# Minibinder against an Acidobacteriota STAS domain-containing protein

Target sequence: MLTIGKRFEEAGAVTLSLAGKFSGGCIGELRRAIDAARRKHQQVVIDLGEVTLIDRPCLQFLADQIRRDIKLVNCPEYIQPWICRESSG

Starting binder: PSEEEIEDLPFDLFENIQKLIAKSPEAKKLLLKAVKAAGSSKRFMERMEEFLEILLKRGIEPEKVADNPELFHEIMEKVIARQQKKQQ

Predicted complex (target, then binder):
């Protein structure tokens, strides 16, 4: 189960904090949160520090969002190589 | 197995490694050591492919890793040792 927290930052940024299992069924909720922030011209930062599991659809989703100027922070070191691989493709 | 199942095998392995490290701090430490030892994302992904190859040659499904820390430690240490030998 994934929990999405939202924190408004200075300079019009918003941080979406992900906690728990980030699996394919959760992409819709996260995409809606990202889209809402983009409609308000907010810079989106995704905090992965409390993610305990990520599957392939979510890795691909994050890689795609990186190409669309989403910033990731606190990515676990053992997850980061998988995101980098998907982003390079 | 279908071509789609073969393409998913590295991700199946990764998912089950994540399940293991959620309940085994020792396995998590070894995984992080392997990430550091690889020195790059590309080299780490190559180590994961080697890990998978060893499982497949032994006829072991990736799901078995989630509940078998001894299997994980044995294969991961083997993969790390192979990498260090190649870099010499």
């Amino acid at each position: 189960m994934l929990t999405i927290g939202k924190r408004f930052e200075e300079a019009g940024a918003v941080t979406l904090s992900l906690a728990g299992k980030f699996s394919g069924g959760c992409i819709g909720e996260l995409r809606r949160a990202i889209d809402a922030a983009r409609r308000k011209h907010q810079q989106v930062v995704i905090d992965l520090g409390e993610v305990t599991l990520i599957d392939r659809p979510c890795l691909q989703f994050l890689a795609d969002q990186i190409r669309r100027d989403i910033k990731l922070v606190n990515c676990p070191e053992y997850i980061q190589p998988w995101i980098c691989r998907e982003s390079s493709g | 197995p279908s071509e789609e199942e073969i393409e998913d095998l590295p991700f199946d392995l990764f998912e089950n490694i994540q399940k293991l490290i959620a309940k085994s701090p020792e396995a998590k430490k070894l995984l992080l050591k392997a990430v550091k030892a690889a020195g790059s994302s590309k080299r780490f992904m190559e180590r994961m492919e080697e890990f998978l190859e060893i499982l497949l040659k032994r006829g072991i499904e990736p799901e078995k890793v989630a509940d078998n820390p001894e299997l994980f430690h044995e294969i991961m240490e083997k993969v790390i040792a192979r990498q260090q030998k190649k870099q010499q």

All structures and binding outcomes here were predicted by computer, and none was measured.

## Around target Pro81 and Tyr78

The first change was F44D, in binder helix 3, where Phe44 rested against target Pro81. The F44D variant looked like a far worse binder than the starting design in the prediction. It could not be placed reliably on the target, probably because a short, charged side chain made a poor cover for the nonpolar proline ring.

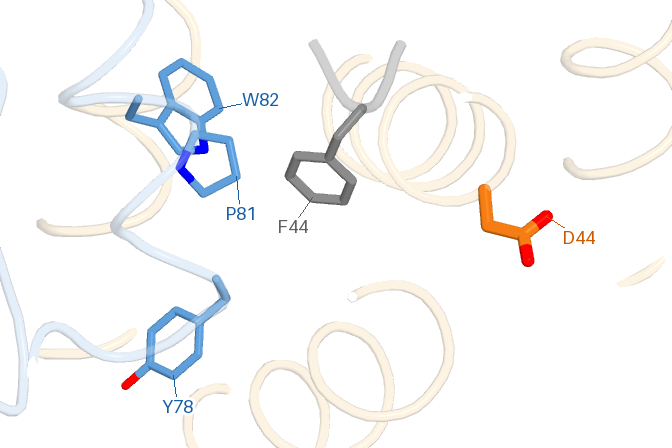
F44D overlaid on the earlier pose near target Tyr78, Pro81 and Trp82, with the old side chain gray, the new one orange and target residues blue. Throughout, dashed lines are the polar contacts of just the one model drawn; some don't hold up in repeat predictions, and the text doesn't count them.

I21Q replaced a helix 1 isoleucine that lay against target Tyr78. This variant was predicted to bind more loosely. Gln21 still touched Tyr78 and added hydrogen bonds to it and to the target's Thr52 backbone. These may not have repaid the cost of stripping water from a polar amide.

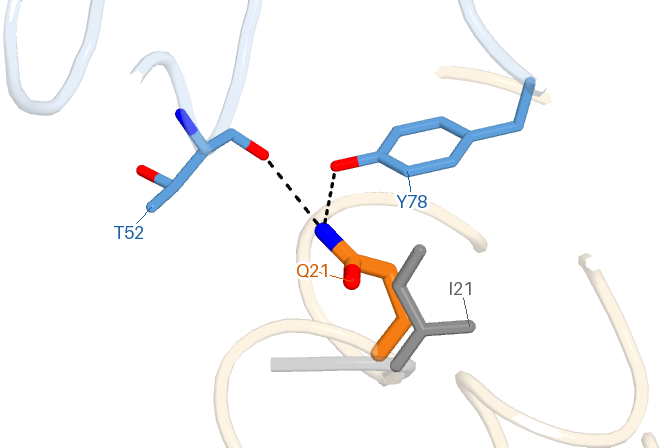
I21Q beside target Thr52 and Tyr78.

## Target Leu53, Ile54 and the flanking contacts

Q18D+M45Y altered helices 1 and 3. Gln18 had touched target Leu53 and hydrogen-bonded to the Ile54 backbone, while Met45 had lain against target Pro81, Trp82 and Arg85. Predicted binding fell steeply, and no trustworthy pose emerged. Aspartate may have been too short for the hydrogen bond, or tyrosine too bulky for its site, but the effects could not be separated.

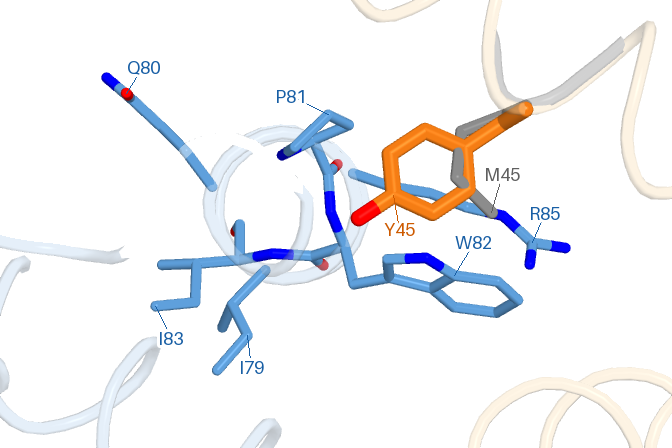
M45Y overlaid on the earlier pose, with target Ile79 through Ile83 and Arg85.

In E15K+L32K, the outgoing Glu15 had contacted target Leu53, and Leu32, in helix 2, had only grazed target Glu77 and Tyr78. According to the model, the pair left binding essentially unaffected. Lys15 drew back from Leu53, while Lys32 settled against Glu77. Both positions seemed tolerant, although opposing effects could have cancelled.

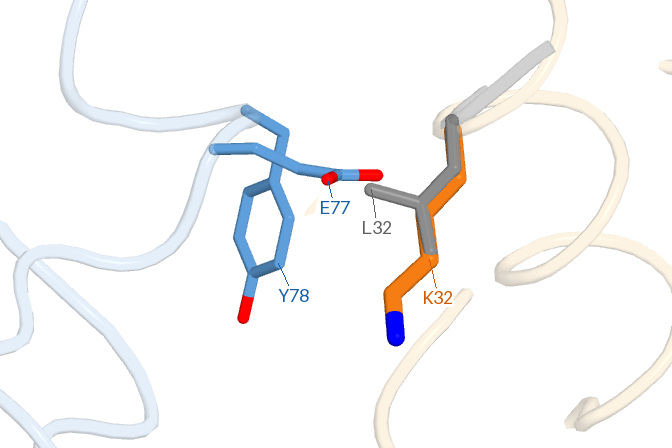
L32K beside target Glu77 and Tyr78.

Q18R+S41T changed Gln18, the partner of target Leu53 and Ile54, along with Ser41, which sat in helix 3 against target Pro81 and Cys84. With these changes, predicted affinity dropped sharply, and the binder's position became uncertain. The long, charged arginine may have disrupted the backbone hydrogen bond, or threonine's extra methyl group may have crowded its neighbors.

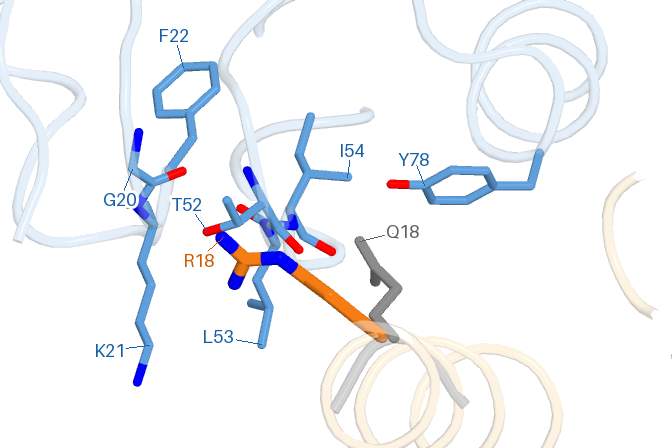
Q18R overlaid on the earlier pose, with target Gly20 through Phe22, Thr52 through Ile54 and Tyr78.

## Helix 1 against target Trp82

F14S removed a ring nestled among target Leu59, Tyr78, Ile79 and Trp82. The variant looked like a much worse binder in the model, which found no dependable pose. A small, polar serine probably left this hydrophobic patch unfilled.

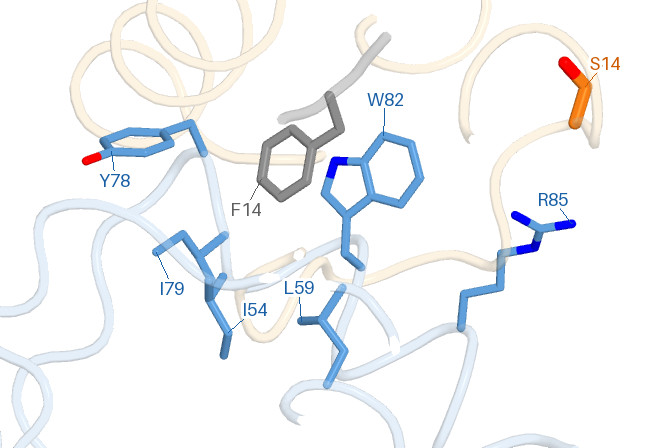
F14S overlaid on the earlier pose, with target Ile54, Leu59, Tyr78, Ile79, Trp82 and Arg85.

P10Q replaced a proline that touched target Trp82. The variant was predicted to bind more tightly and became the best design so far. Gln10 kept that contact. Elsewhere, binder Glu7 leaned onto target Arg56 and approached the like-charged Glu86, binder Phe14 reached target Ile54, and binder Met48 lost Trp82. Unlike proline, glutamine has a backbone NH for helical hydrogen bonding, so helix 1 may have seated itself more comfortably.

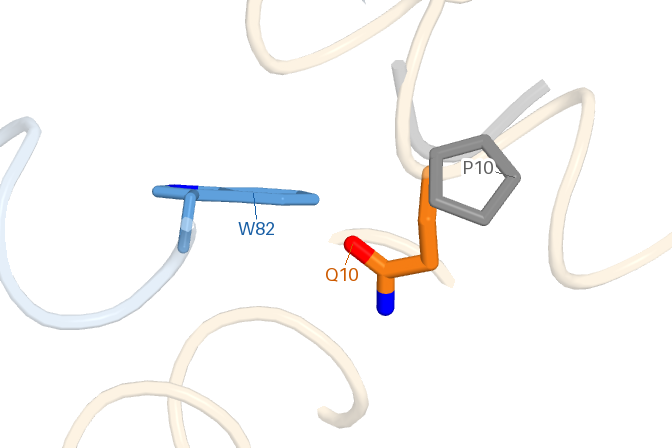
P10Q beside target Trp82.

On the P10Q background, F11I exchanged a ring that spanned target Arg56, Leu59 and Trp82. Predicted binding to the target was reduced. Ile11 kept Arg56 and Trp82 but missed Leu59, and binder Glu7 no longer packed against Arg56. Binder Met48 regained Trp82, and binder Glu15 hydrogen-bonded to the Arg56 backbone, but these apparently could not make up for a ring's reach and flat surface.

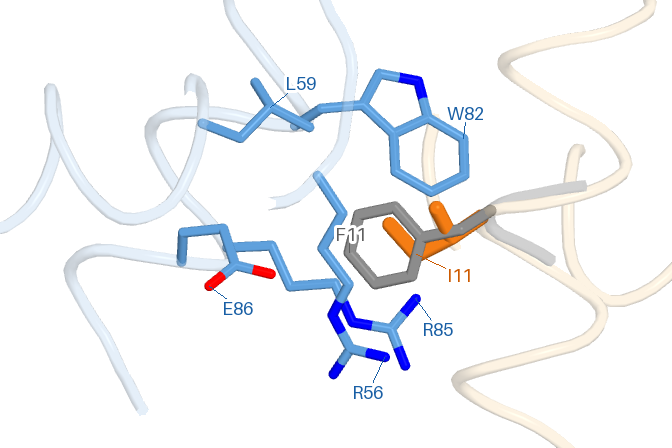
F11I with target Arg56, Leu59, Trp82, Arg85 and Glu86.

F11I+F44Y combined the same change with a hydroxyl on Phe44, the ring over target Pro81. According to the model, the pair decreased binding relative to the P10Q design. Tyr44 stayed on Pro81 and hydrogen-bonded to the target's Tyr78 backbone, but Ile11 again missed Leu59, and binder Glu7 lost its salt bridge to target Arg56. The added hydrogen bond seemingly did not offset the cost of F11I.

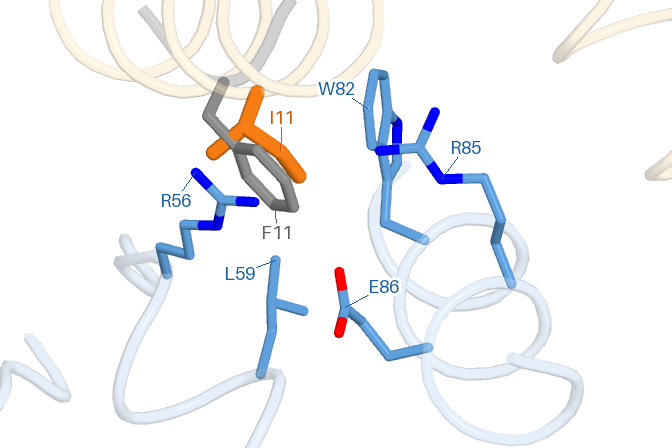
F11I in the F11I+F44Y variant, with target Arg56, Leu59, Trp82, Arg85 and Glu86.

F14L shrank a side chain that by then touched target Ile54, Leu59, Tyr78, Ile79 and Trp82. Predicted affinity held roughly steady, and the change was not kept. Leu14 retained only Ile79 and Trp82. Taken with F14S, this suggested that nonpolar bulk against those residues mattered more than aromaticity.

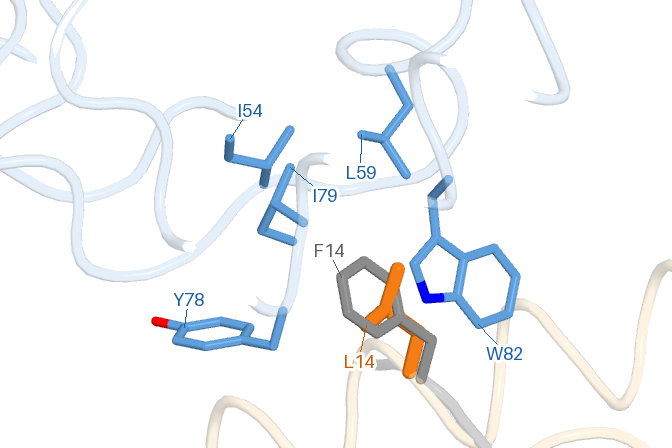
F14L with target Ile54, Leu59, Tyr78, Ile79 and Trp82.

F11Y+M45L changed Phe11, on target Arg56, Leu59 and Trp82, and Met45, on target Pro81, Trp82 and Arg85. The variant looked like a better binder in the prediction and became the best design so far, the basis for later variants. Both new residues kept those partners, and Tyr11 added a hydrogen bond to target Glu86. Binder Glu7 left Glu86 and formed a salt bridge with target Arg85, while binder Met48 returned to Trp82. Giving Glu86 a hydrogen-bond donor in place of a nearby negative charge plausibly helped, though neither change was tested alone.

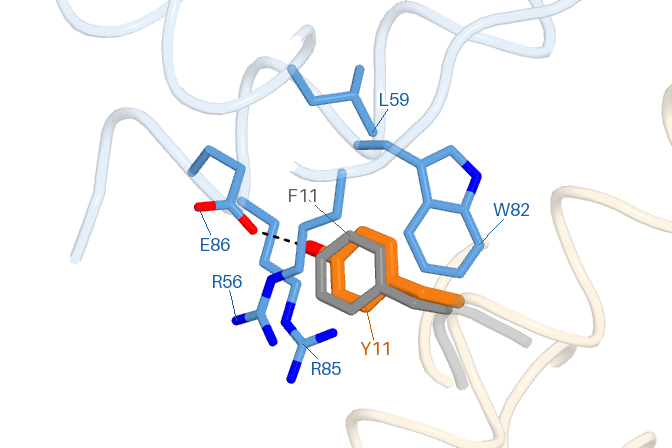
F11Y with target Arg56, Leu59, Trp82, Arg85 and Glu86.

## The target's loops and Pro81

Q18M swapped the amide that touched target Leu53 and bonded to the Ile54 backbone for a nonpolar chain of similar length. The variant was expected to bind more loosely than the best design so far. Met18 contacted target Leu53, Ile54 and Ile79, and binder Leu32 reached target Tyr78, but the hydrogen bond was gone. Covering a backbone polar group without pairing it probably cost more than the extra packing gave.

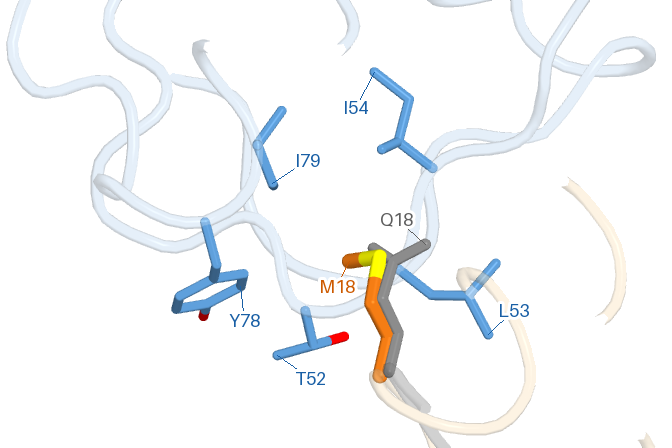
Q18M with target Thr52, Leu53, Ile54, Tyr78 and Ile79.

F44M+L45I changed neighbors in helix 3, where Phe44 covered target Pro81 and Leu45 met target Pro81, Trp82 and Arg85. Predicted binding was about unchanged, and the pair was not adopted. Met44 and Ile45 kept the same partners, suggesting that this surface accepted nonpolar side chains of several shapes.

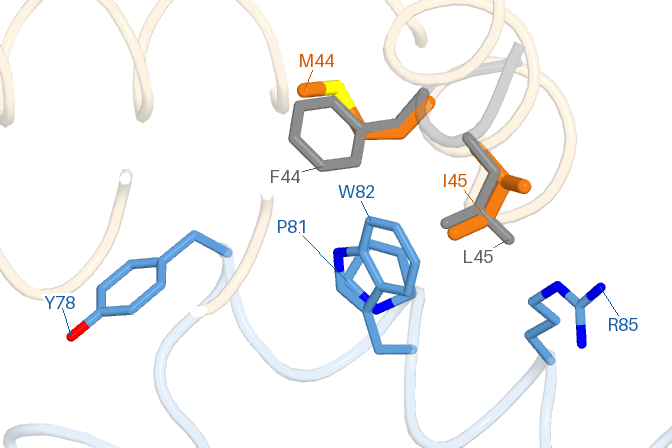
F44M+L45I with target Tyr78, Pro81, Trp82 and Arg85.

I21V trimmed a carbon from the isoleucine beside target Tyr78. According to the model, this left binding much as it was, and Ile21 was retained. Valine still reached Tyr78 and, unlike the earlier glutamine, presumably kept the contact suitably nonpolar.

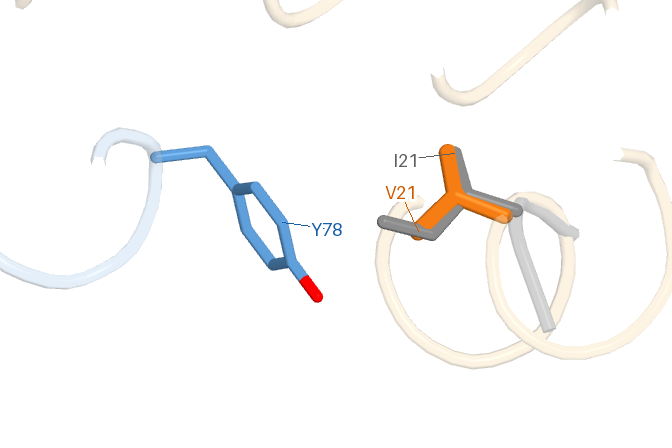
I21V beside target Tyr78.

L31V shortened the helix 2 leucine that also touched target Tyr78. Predicted affinity stayed about level, so Leu31 remained. Val31 preserved the contact, suggesting that leucine's extra length added little.

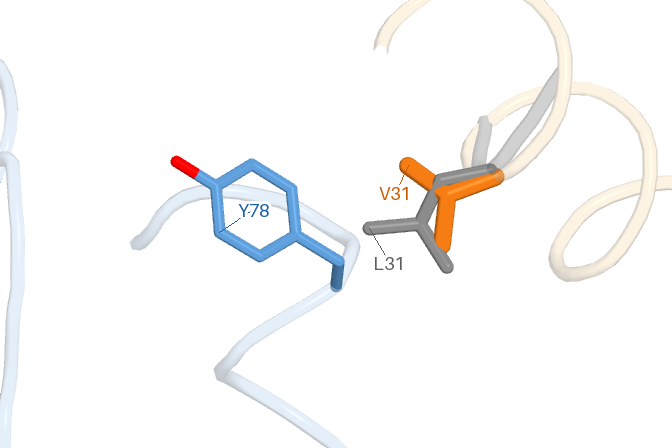
L31V beside target Tyr78.

## Near target Arg56

Y11A+I21M changed Ile21, beside target Tyr78, and Tyr11, which lay on target Arg56, Leu59 and Trp82 and bonded to Glu86. The variant looked like a worse binder in the prediction. Met21 kept Tyr78, but Ala11 touched only Arg56, and binder Glu7 lost its salt bridge to target Arg85. Losing the ring was the likelier cause, given F11I, although Met21 may have contributed.

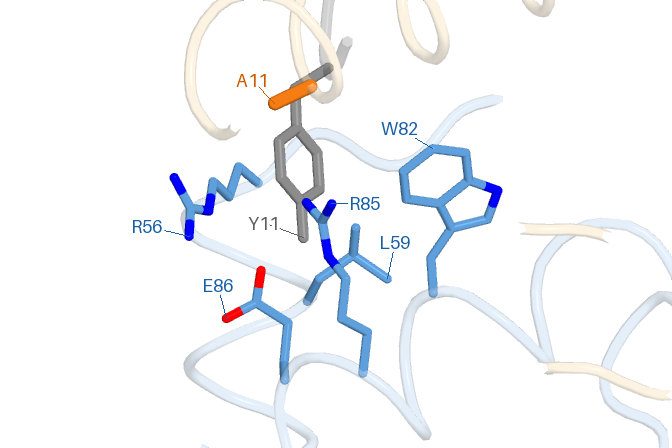
Y11A with target Arg56, Leu59, Trp82, Arg85 and Glu86.

E7L removed a helix 1 glutamate that formed salt bridges with target Arg56 and Arg85. The variant was predicted to bind much like the best design so far and was not kept. Leu7 only brushed the arginines. The salt bridges may have contributed little because water competes well for exposed charges.

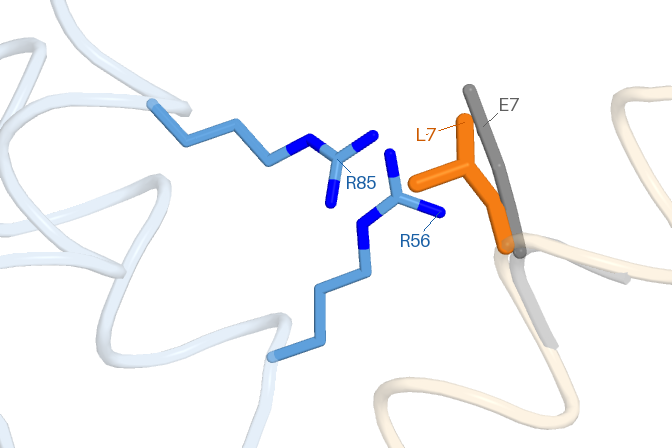
E7L with target Arg56 and Arg85.

## The resulting interface

The best design overall carried P10Q+F11Y+M45L. It had a confidently modelled interface and was predicted to bind far better than the starting design.

Final binder: PSEEEIEDLQYDLFENIQKLIAKSPEAKKLLLKAVKAAGSSKRFLERMEEFLEILLKRGIEPEKVADNPELFHEIMEKVIARQQKKQQ

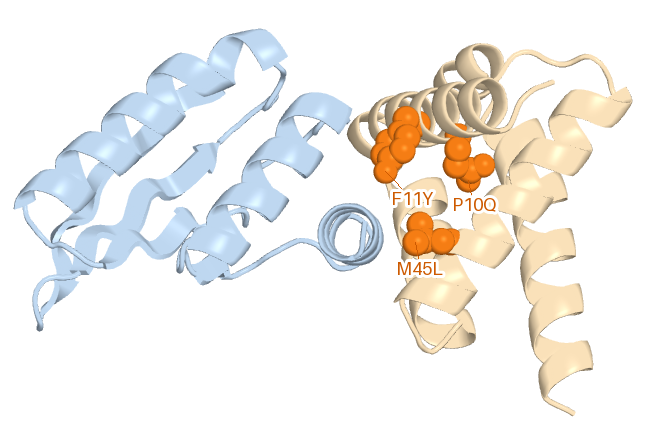
The final complex, with the target pale blue, the binder pale orange and the side chains that differ from the start shown as orange spheres.

The predictions favored a binder that covered the target's nonpolar surface around Leu59, Tyr78, Ile79, Pro81 and Trp82. Binder position 11 did best with an aromatic ring reaching Leu59, and tyrosine there could also bond to target Glu86. Position 14 needed a sizable hydrophobic residue, either phenylalanine or leucine. In helix 3, phenylalanine or methionine at 44 and leucine or isoleucine at 45 suited target Pro81 and Trp82. At binder positions 21 and 31, a side chain as small as valine sufficed against target Tyr78.

Among polar residues, the predictions favored glutamine at binder position 18, paired with the target's Ile54 backbone, and glutamine over proline at 10. The salt bridges from binder Glu7 appeared dispensable. The model argued most strongly against serine at 14 and aspartate at 44, and also against losing the ring at 11, methionine at 18 and glutamine at 21. Charged residues at 18, tyrosine at 45 and threonine at 41 remained suspect, having appeared only in paired changes that fared badly.